A tryptophan on a β-strand offered a broad, flat surface at one side of the binding site on the target, a gliding motility regulatory protein from Variovorax. The binder was a three-helix miniprotein of 65 residues. All structures and effects on binding described here were estimates from a prediction model, not measurements.

Target sequence: MNATVSTPSAPSAPSANAPSFVDRPSSLSSDSPPSADPNRLRILVVEDDADAMATSLEALRAIGHWATGVRSAESAITRYMRGAFDLLMLDVGLPGLSGKDLAAKLMAIERIPVIFASGEPEPAQPPAGSVWLRKPYALEDLNRALTRACSGPVRDAA

Starting binder: SSDEITEILWEGIQYYMENGEDMSEDEEIEYFKELIEFAEENDDGNSPLAKSLKEIYEEYVIERR

Co-folded model of the target and the binder:
Amino acid sequence: MNATVSTPSAPSAPSANAPSFVDRPSSLSSDSPPSADPNRLRILVVEDDADAMATSLEALRAIGHWATGVRSAESAITRYMRGAFDLLMLDVGLPGLSGKDLAAKLMAIERIPVIFASGEPEPAQPPAGSVWLRKPYALEDLNRALTRACSGPVRDAA
Amino acid sequence: SSDEITEILWEGIQYYMENGEDMSEDEEIEYFKELIEFAEENDDGNSPLAKSLKEIYEEYVIERR
Repeated sequence: MNATVSTPSAPSAPSANAPSFVDRPSSLSSDSPPSADPNRLRILVVEDDADAMATSLEALRAIGHWATGVRSAESAITRYMRGAFDLLMLDVGLPGLSGKDLAAKLMAIERIPVIFASGEPEPAQPPAGSVWLRKPYALEDLNRALTRACSGPVRDAA
Repeated sequence: SSDEITEILWEGIQYYMENGEDMSEDEEIEYFKELIEFAEENDDGNSPLAKSLKEIYEEYVIERR
């Protein structure tokens, strides 16, 4: 079988929705204003509930940040990339590995600010360098949590 | 521009985070190779993101030995 007829060095090419790095036009120039918002963050959300995930991503993007998510602690650990993210937003009540245990594992890879999202109140002794965001939250509360997390001792990921 | 390149790299990261569990190990390595080649051709190779992608790829290659 001639499976190699279209062999652009991606033999089992990612799904049809994958971004194409080969087709980007290099001649595009923009007379636009100065570069992107210096406060824009790259945020990884870990949340097992699809509706809660979509809500979190929409909120983060609405206030101007880049955000992506995974739906399990295992996926987060397996897919984590040092230097790709400025902040983690972790659901505390993940099935299996808790959000606190996940934070500990990821911080062993890279020092990174963490926001814990939970329906429960902040514990008396929260993990060091983390911020608690109680659900449900307003956009103002999310923005404040982001500011607090980035002002902490682990904010220098960049 | 560097802002456009950063956005494209972010889109690559986003795709991987959201779809990577459907990739085999070989597909994953090839995807990172394409991402790194894009960064090297179009980005200042000194950006923290470009350096981290290269380090991750090299760790995959080394660990498979």

Binder helix 1 lay across the strands bearing that tryptophan, W66, and reached the target's R79. Helix 2 met target F21, and helix 3 ran beside the target loop containing M81 to A84. Each round mutated the parent sequence, meaning the best design so far.

Round 1 combined G20A in helix 1 with L35I in helix 2, and the predicted effect on binding was favorable. Binder G20 had only grazed target R79, whereas alanine rested against it. Its methyl group may have helped both by adding contact and by favoring the helix. I35 met target F21 as leucine had. The binder shifted, and although neither mutation could be credited alone, both entered the parent sequence.

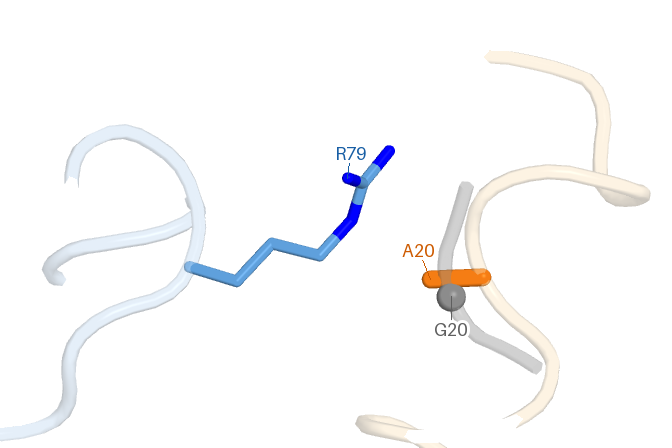
G20A beside target R79, with the old side chain gray, the new one orange and target residues blue. In every panel, a dashed line is a polar contact in that particular model; only those that persist from model to model count as bonds in the text.

Round 2 introduced E59K and Y60Q in helix 3. Predicted affinity worsened. Position 59 had no stable target contact with either charge. The ring of Y60 had lain against target M1, while glutamine only brushed target T78, so lost aromatic packing was a possible cause. The parent sequence was kept.

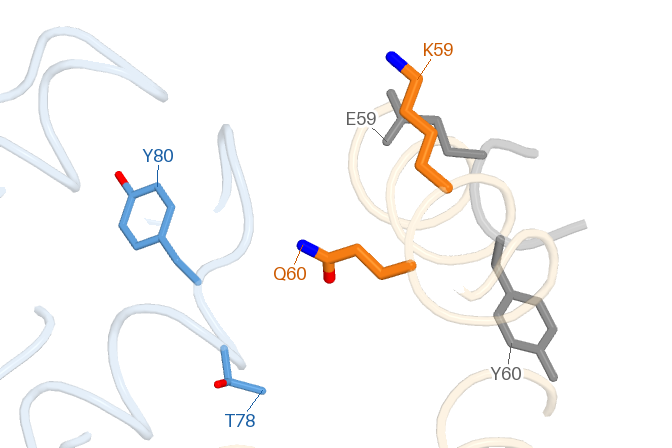
Y60Q and E59K, with target T78 and Y80.

In round 3, T6R and I13V in helix 1 were a modelled gain for binding. Arginine made less contact with target W66 than threonine had. Valine, however, kept isoleucine's contacts with target M81 and F85 and added A84. As the binder resettled, its E21 formed a salt bridge with target R79, and its M17 made a backbone hydrogen bond to the same residue. The smaller valine may have allowed a better fit, though T6R could have contributed. Both were carried forward.

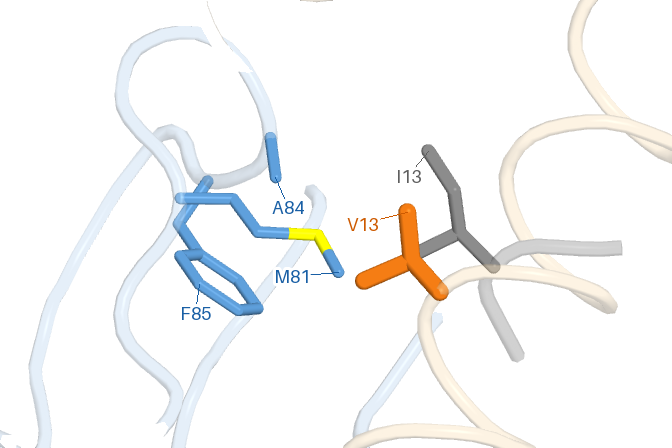
I13V against target M81, A84 and F85.

Round 4's variant, V13I with E21D, showed far poorer predicted binding. Isoleucine touched the same target residues as valine, and aspartate kept the salt bridge to R79. Yet the binder moved, and its Y31 and L49 lost target M81. A bulkier core contact or a shorter acidic side chain may have displaced it. This variant was discarded.

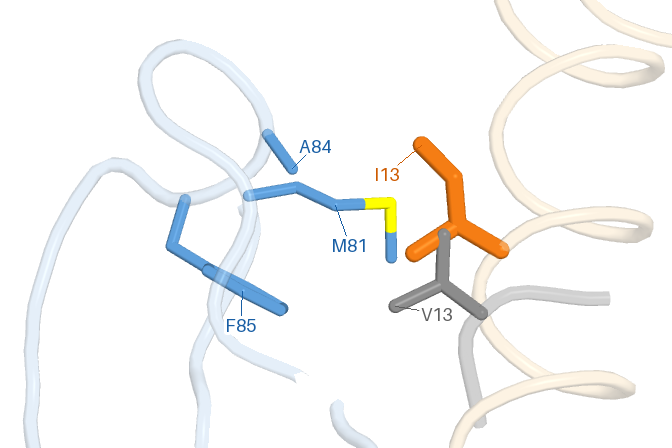
V13I against target M81, A84 and F85.

Round 5 paired E21D with I56L in helix 3, and the computed effect on binding was unfavorable. The salt bridge again survived, but leucine scarcely reached target M81, which isoleucine had packed against. Binder Y31 and L49 also lost M81, suggesting that even conservative changes could disturb the cluster around this methionine. Neither mutation was kept.

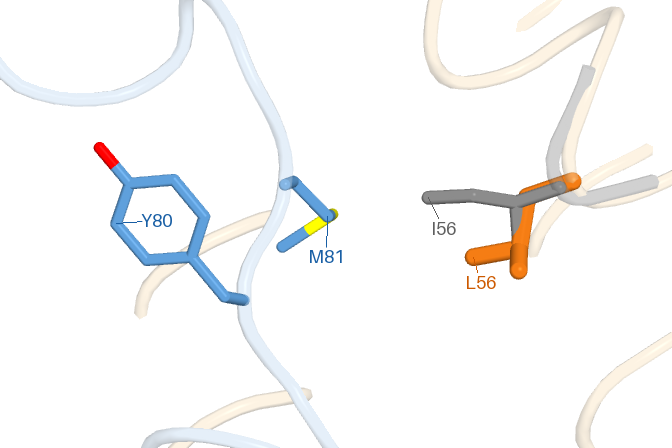
I56L near target Y80 and M81.

Round 6 introduced W10L in helix 1, together with E21D. Predicted affinity fell sharply. The indole of binder W10 had spanned target R42, W66, A67, T68 and F85, whereas leucine held only W66, through packing and a backbone hydrogen bond. Binder V13 moved from target A84 and F85 to W66. New polar contacts, including a salt bridge from binder E7 to target R40, evidently did not compensate, and the parent sequence stood.

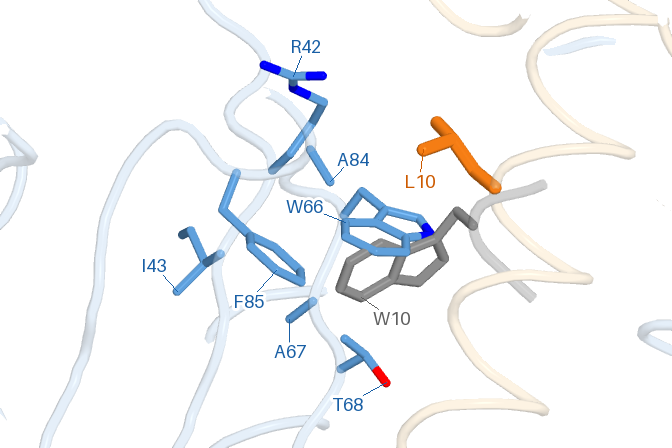
W10L over target R42, W66, A67, T68 and F85.

In round 7, W10L with I56L was a large modelled loss for binding. L56 did pack against target M81 here, but L10 reached only R42 and W66, and binder V13 again left A84 and F85. Leucine seemed too small to cover the surface that the flat indole had occupied. The pair was dropped.

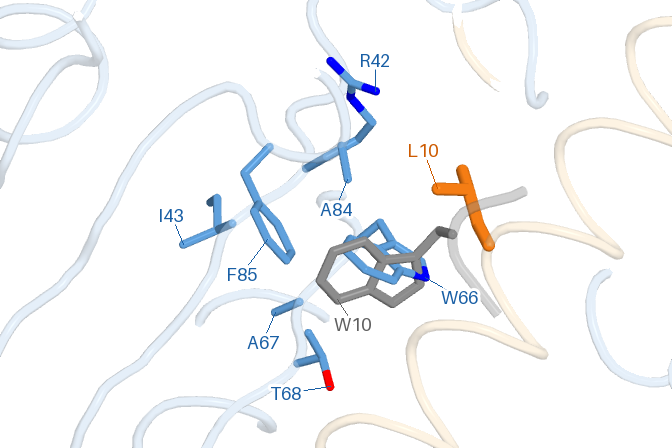
W10L near target R42, W66 and F85.

The round 8 variant, carrying W10L plus P48I and E58A in helix 3, showed much poorer predicted binding. I48 settled against target R82 and G83, which proline had hardly touched, and position 58 stayed clear of the target. L10 once more lacked tryptophan's contacts with A67, T68 and F85, which probably outweighed any local gain. The parent sequence was unchanged.

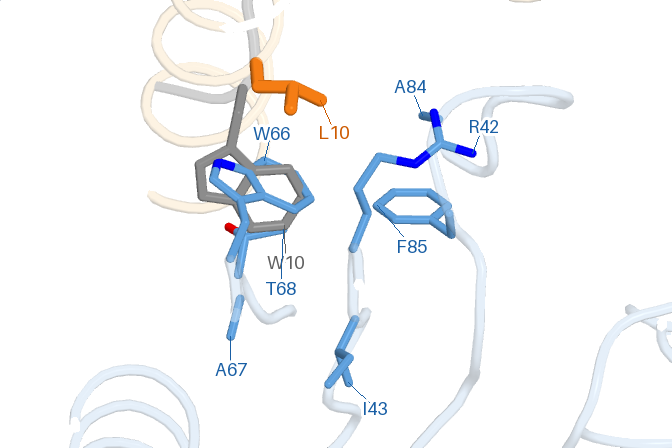
W10L with target R42, W66, A67, T68 and F85.

Round 9 combined W10L, E21D and I56L, and the predicted effect on binding was strongly unfavorable. D21 still paired with target R79, and L56 still met M81. The shrunken contact at position 10 recurred, as did the move of binder V13 toward target W66, and the variant was set aside.

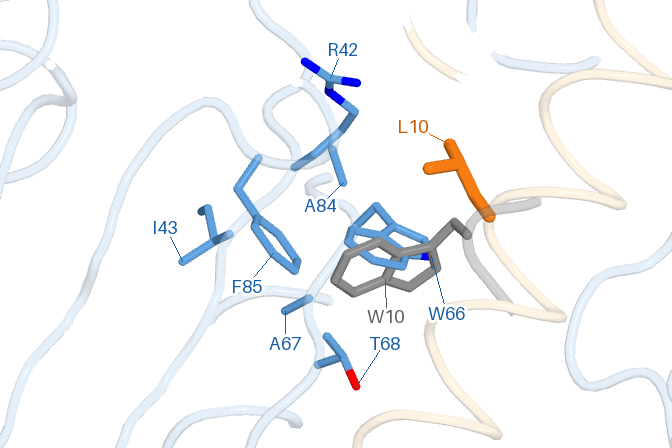
W10L beside target W66, A84 and F85.

Round 10 introduced W10L with D44L in a binder loop. Computed affinity worsened greatly. Position 44 made no lasting target contact before or after. L10 again met only target R42 and W66, and binder M17 lost its backbone hydrogen bond to R79. W10L was never tested alone, but similar losses with different partners strongly implicated it. The parent sequence kept its tryptophan.

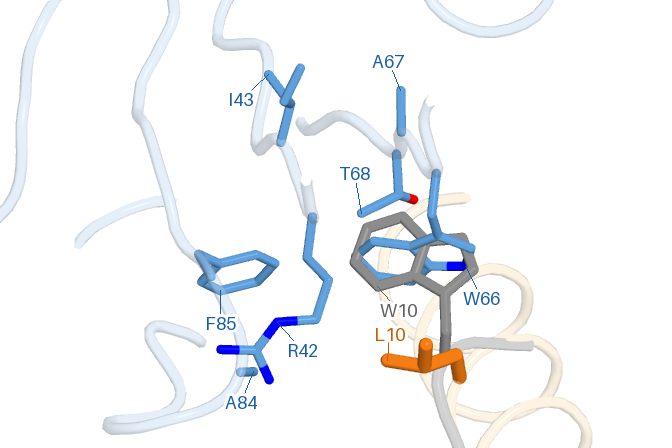
W10L facing target R42, W66 and T68.

In round 11, M17D and A20Y in helix 1 were a severe predicted loss for binding. The model could not place this variant reliably, so its contacts were unknown. In the parent sequence, M17 lay among target L44, T68, V70, R79 and F85. Aspartate would put a charge into that largely nonpolar pocket, and tyrosine might crowd R79 where alanine had fitted. Either could have been responsible, and both were rejected.

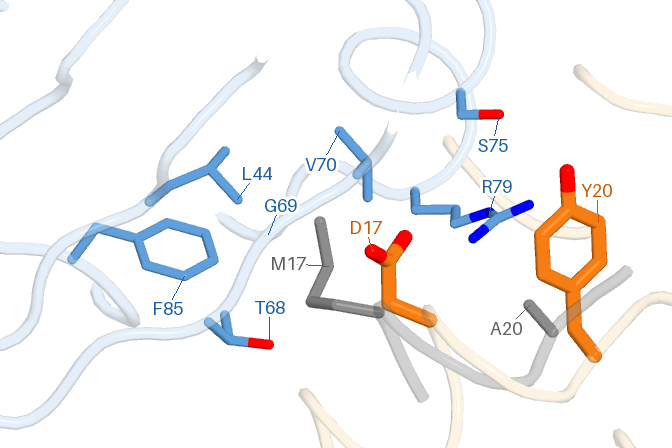
M17D and A20Y laid onto the earlier pose, with target L44, T68, V70, R79 and F85.

Round 12's variant, Y15L in helix 1 with L49M in helix 3, showed far poorer modelled binding. Position 15 traded target P19 for R24. Binder L49 had packed against target M81, G83 and A84, but methionine retained only A84, and binder Y31 also lost M81. The branched leucine may have fitted this loop better than a flexible chain, though Y15L was not ruled out. Neither was adopted.

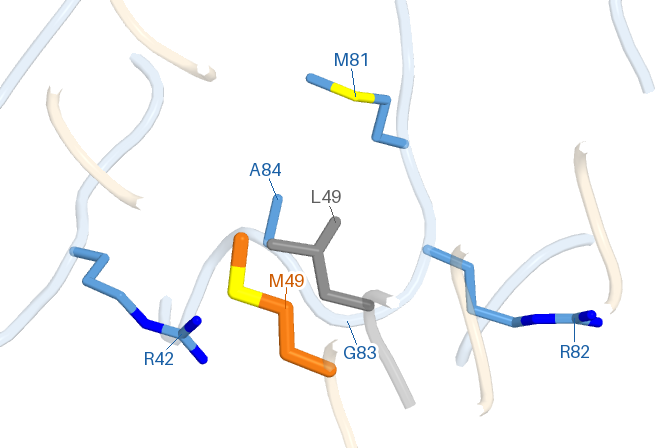
L49M near target M81, G83 and A84.

Round 13 made L49F and L53F in helix 3, and the computed effect on binding was highly unfavorable. F53 touched target M81 as leucine had, but F49 kept only G83 and A84, and binder Y31 again lost M81. The rigid rings were perhaps too bulky for this cluster. Both leucines stayed.

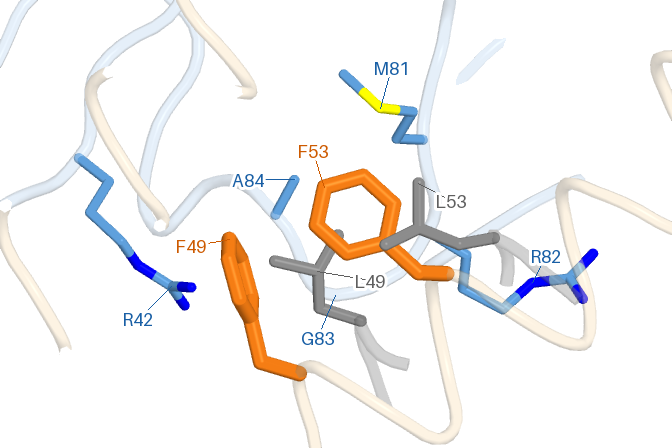
L49F and L53F near target M81, G83 and A84.

Round 14 introduced E21K and L49E. Predicted affinity dropped steeply. Lysine brought a like charge toward target R79, and the salt bridge disappeared. E49 formed a new one with target R42 but gave up leucine's packing on M81, G83 and A84. Both changes were plausibly harmful, and neither was carried forward.

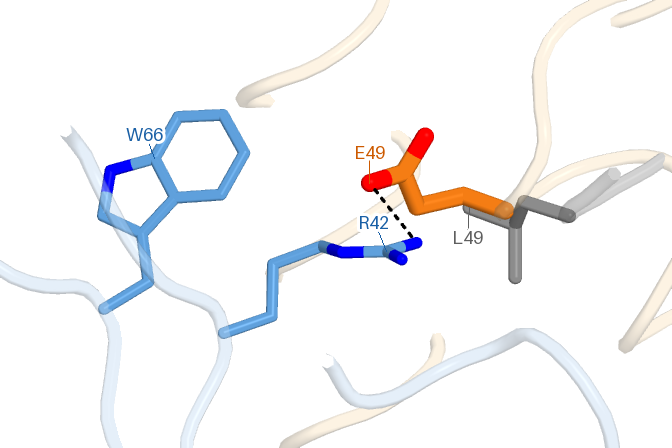
L49E with target R42 and W66.

In round 15, V13I, P48I and I56L together were a large modelled loss for binding. The mutated positions kept much the same contacts, with I48 only skimming target R82 and G83, so these did not explain the result. Elsewhere, binder Y31 and L49 lost target M81, and binder M17 lost its hydrogen bond to R79. As in round 4, isoleucine at 13 accompanied a shifted binder, and the parent sequence was retained.

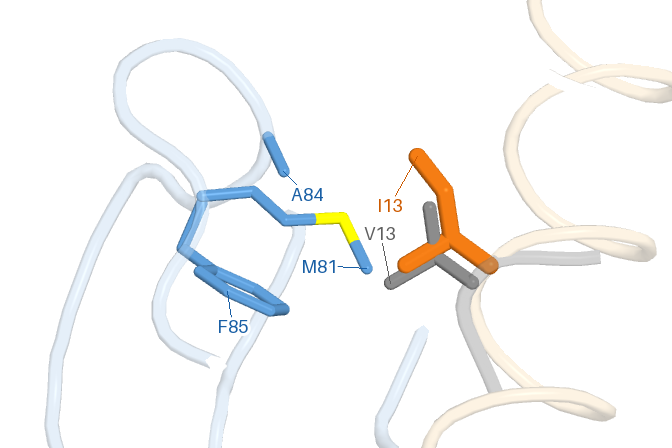
V13I beside target M81, A84 and F85.

The round 16 variant, with K33Q in helix 2, D44L and P48I, showed better predicted binding. Positions 33 and 44 had no settled target contact, while I48 packed against target R82 and G83 more fully than proline had. With a shift of the binder, its M17 regained target M81, its E34 hydrogen-bonded to target S20, and its Y15 moved from target P19 to F21. P48I offered the most direct explanation, but it was not isolated and had also appeared in poorer variants. All three mutations were kept.

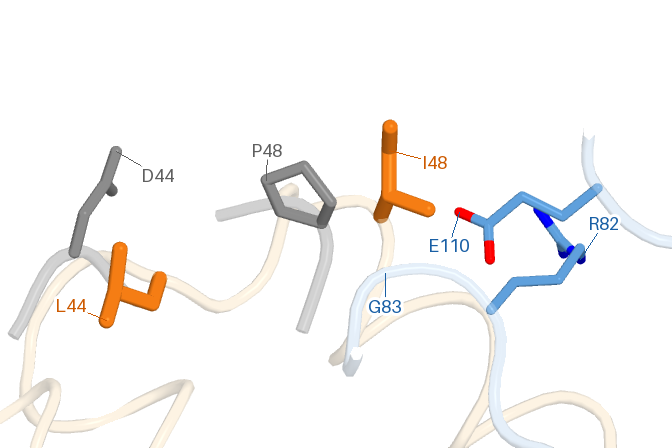
P48I and D44L, with target R82, G83 and E110.

This was the best design overall. It carried T6R, I13V, G20A, K33Q, L35I, D44L and P48I, had a confidently modelled interface, and was predicted to bind far better than the starting binder.

Final binder: SSDEIREILWEGVQYYMENAEDMSEDEEIEYFQEIIEFAEENDLGNSILAKSLKEIYEEYVIERR

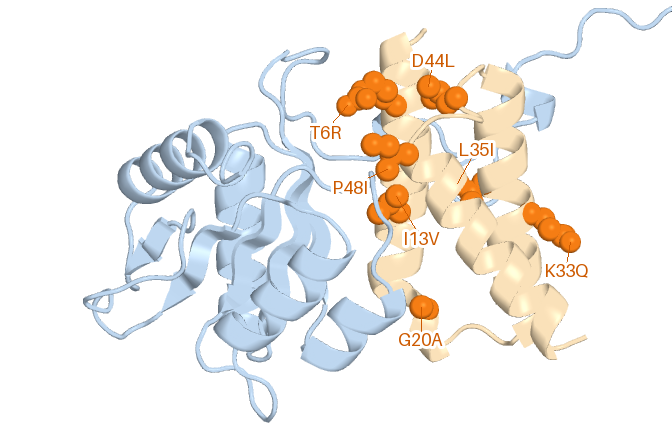
The final complex, with the target pale blue, the binder pale orange and side chains differing from the start as orange spheres.

The predictions favored a closely fitted, mostly nonpolar interface. On binder helix 1, that meant tryptophan at 10 across target R42, W66 and F85, a compact valine at 13, and methionine at 17 in the pocket by target L44 and V70. Target R79 was suited by alanine at 20 and glutamate at 21. Around the target's M81 loop, the favored residues were tyrosine at 31, leucines at 49 and 53, isoleucine at 56 and, more tentatively, isoleucine at 48.

The predictions argued against a smaller side chain at 10, extra bulk at 13, 20, 49 or 53, charge at 17 or 49, and a shortened or positive side chain at 21, although these changes were all tested in combination. Against this target, new salt bridges did not make up for lost packing.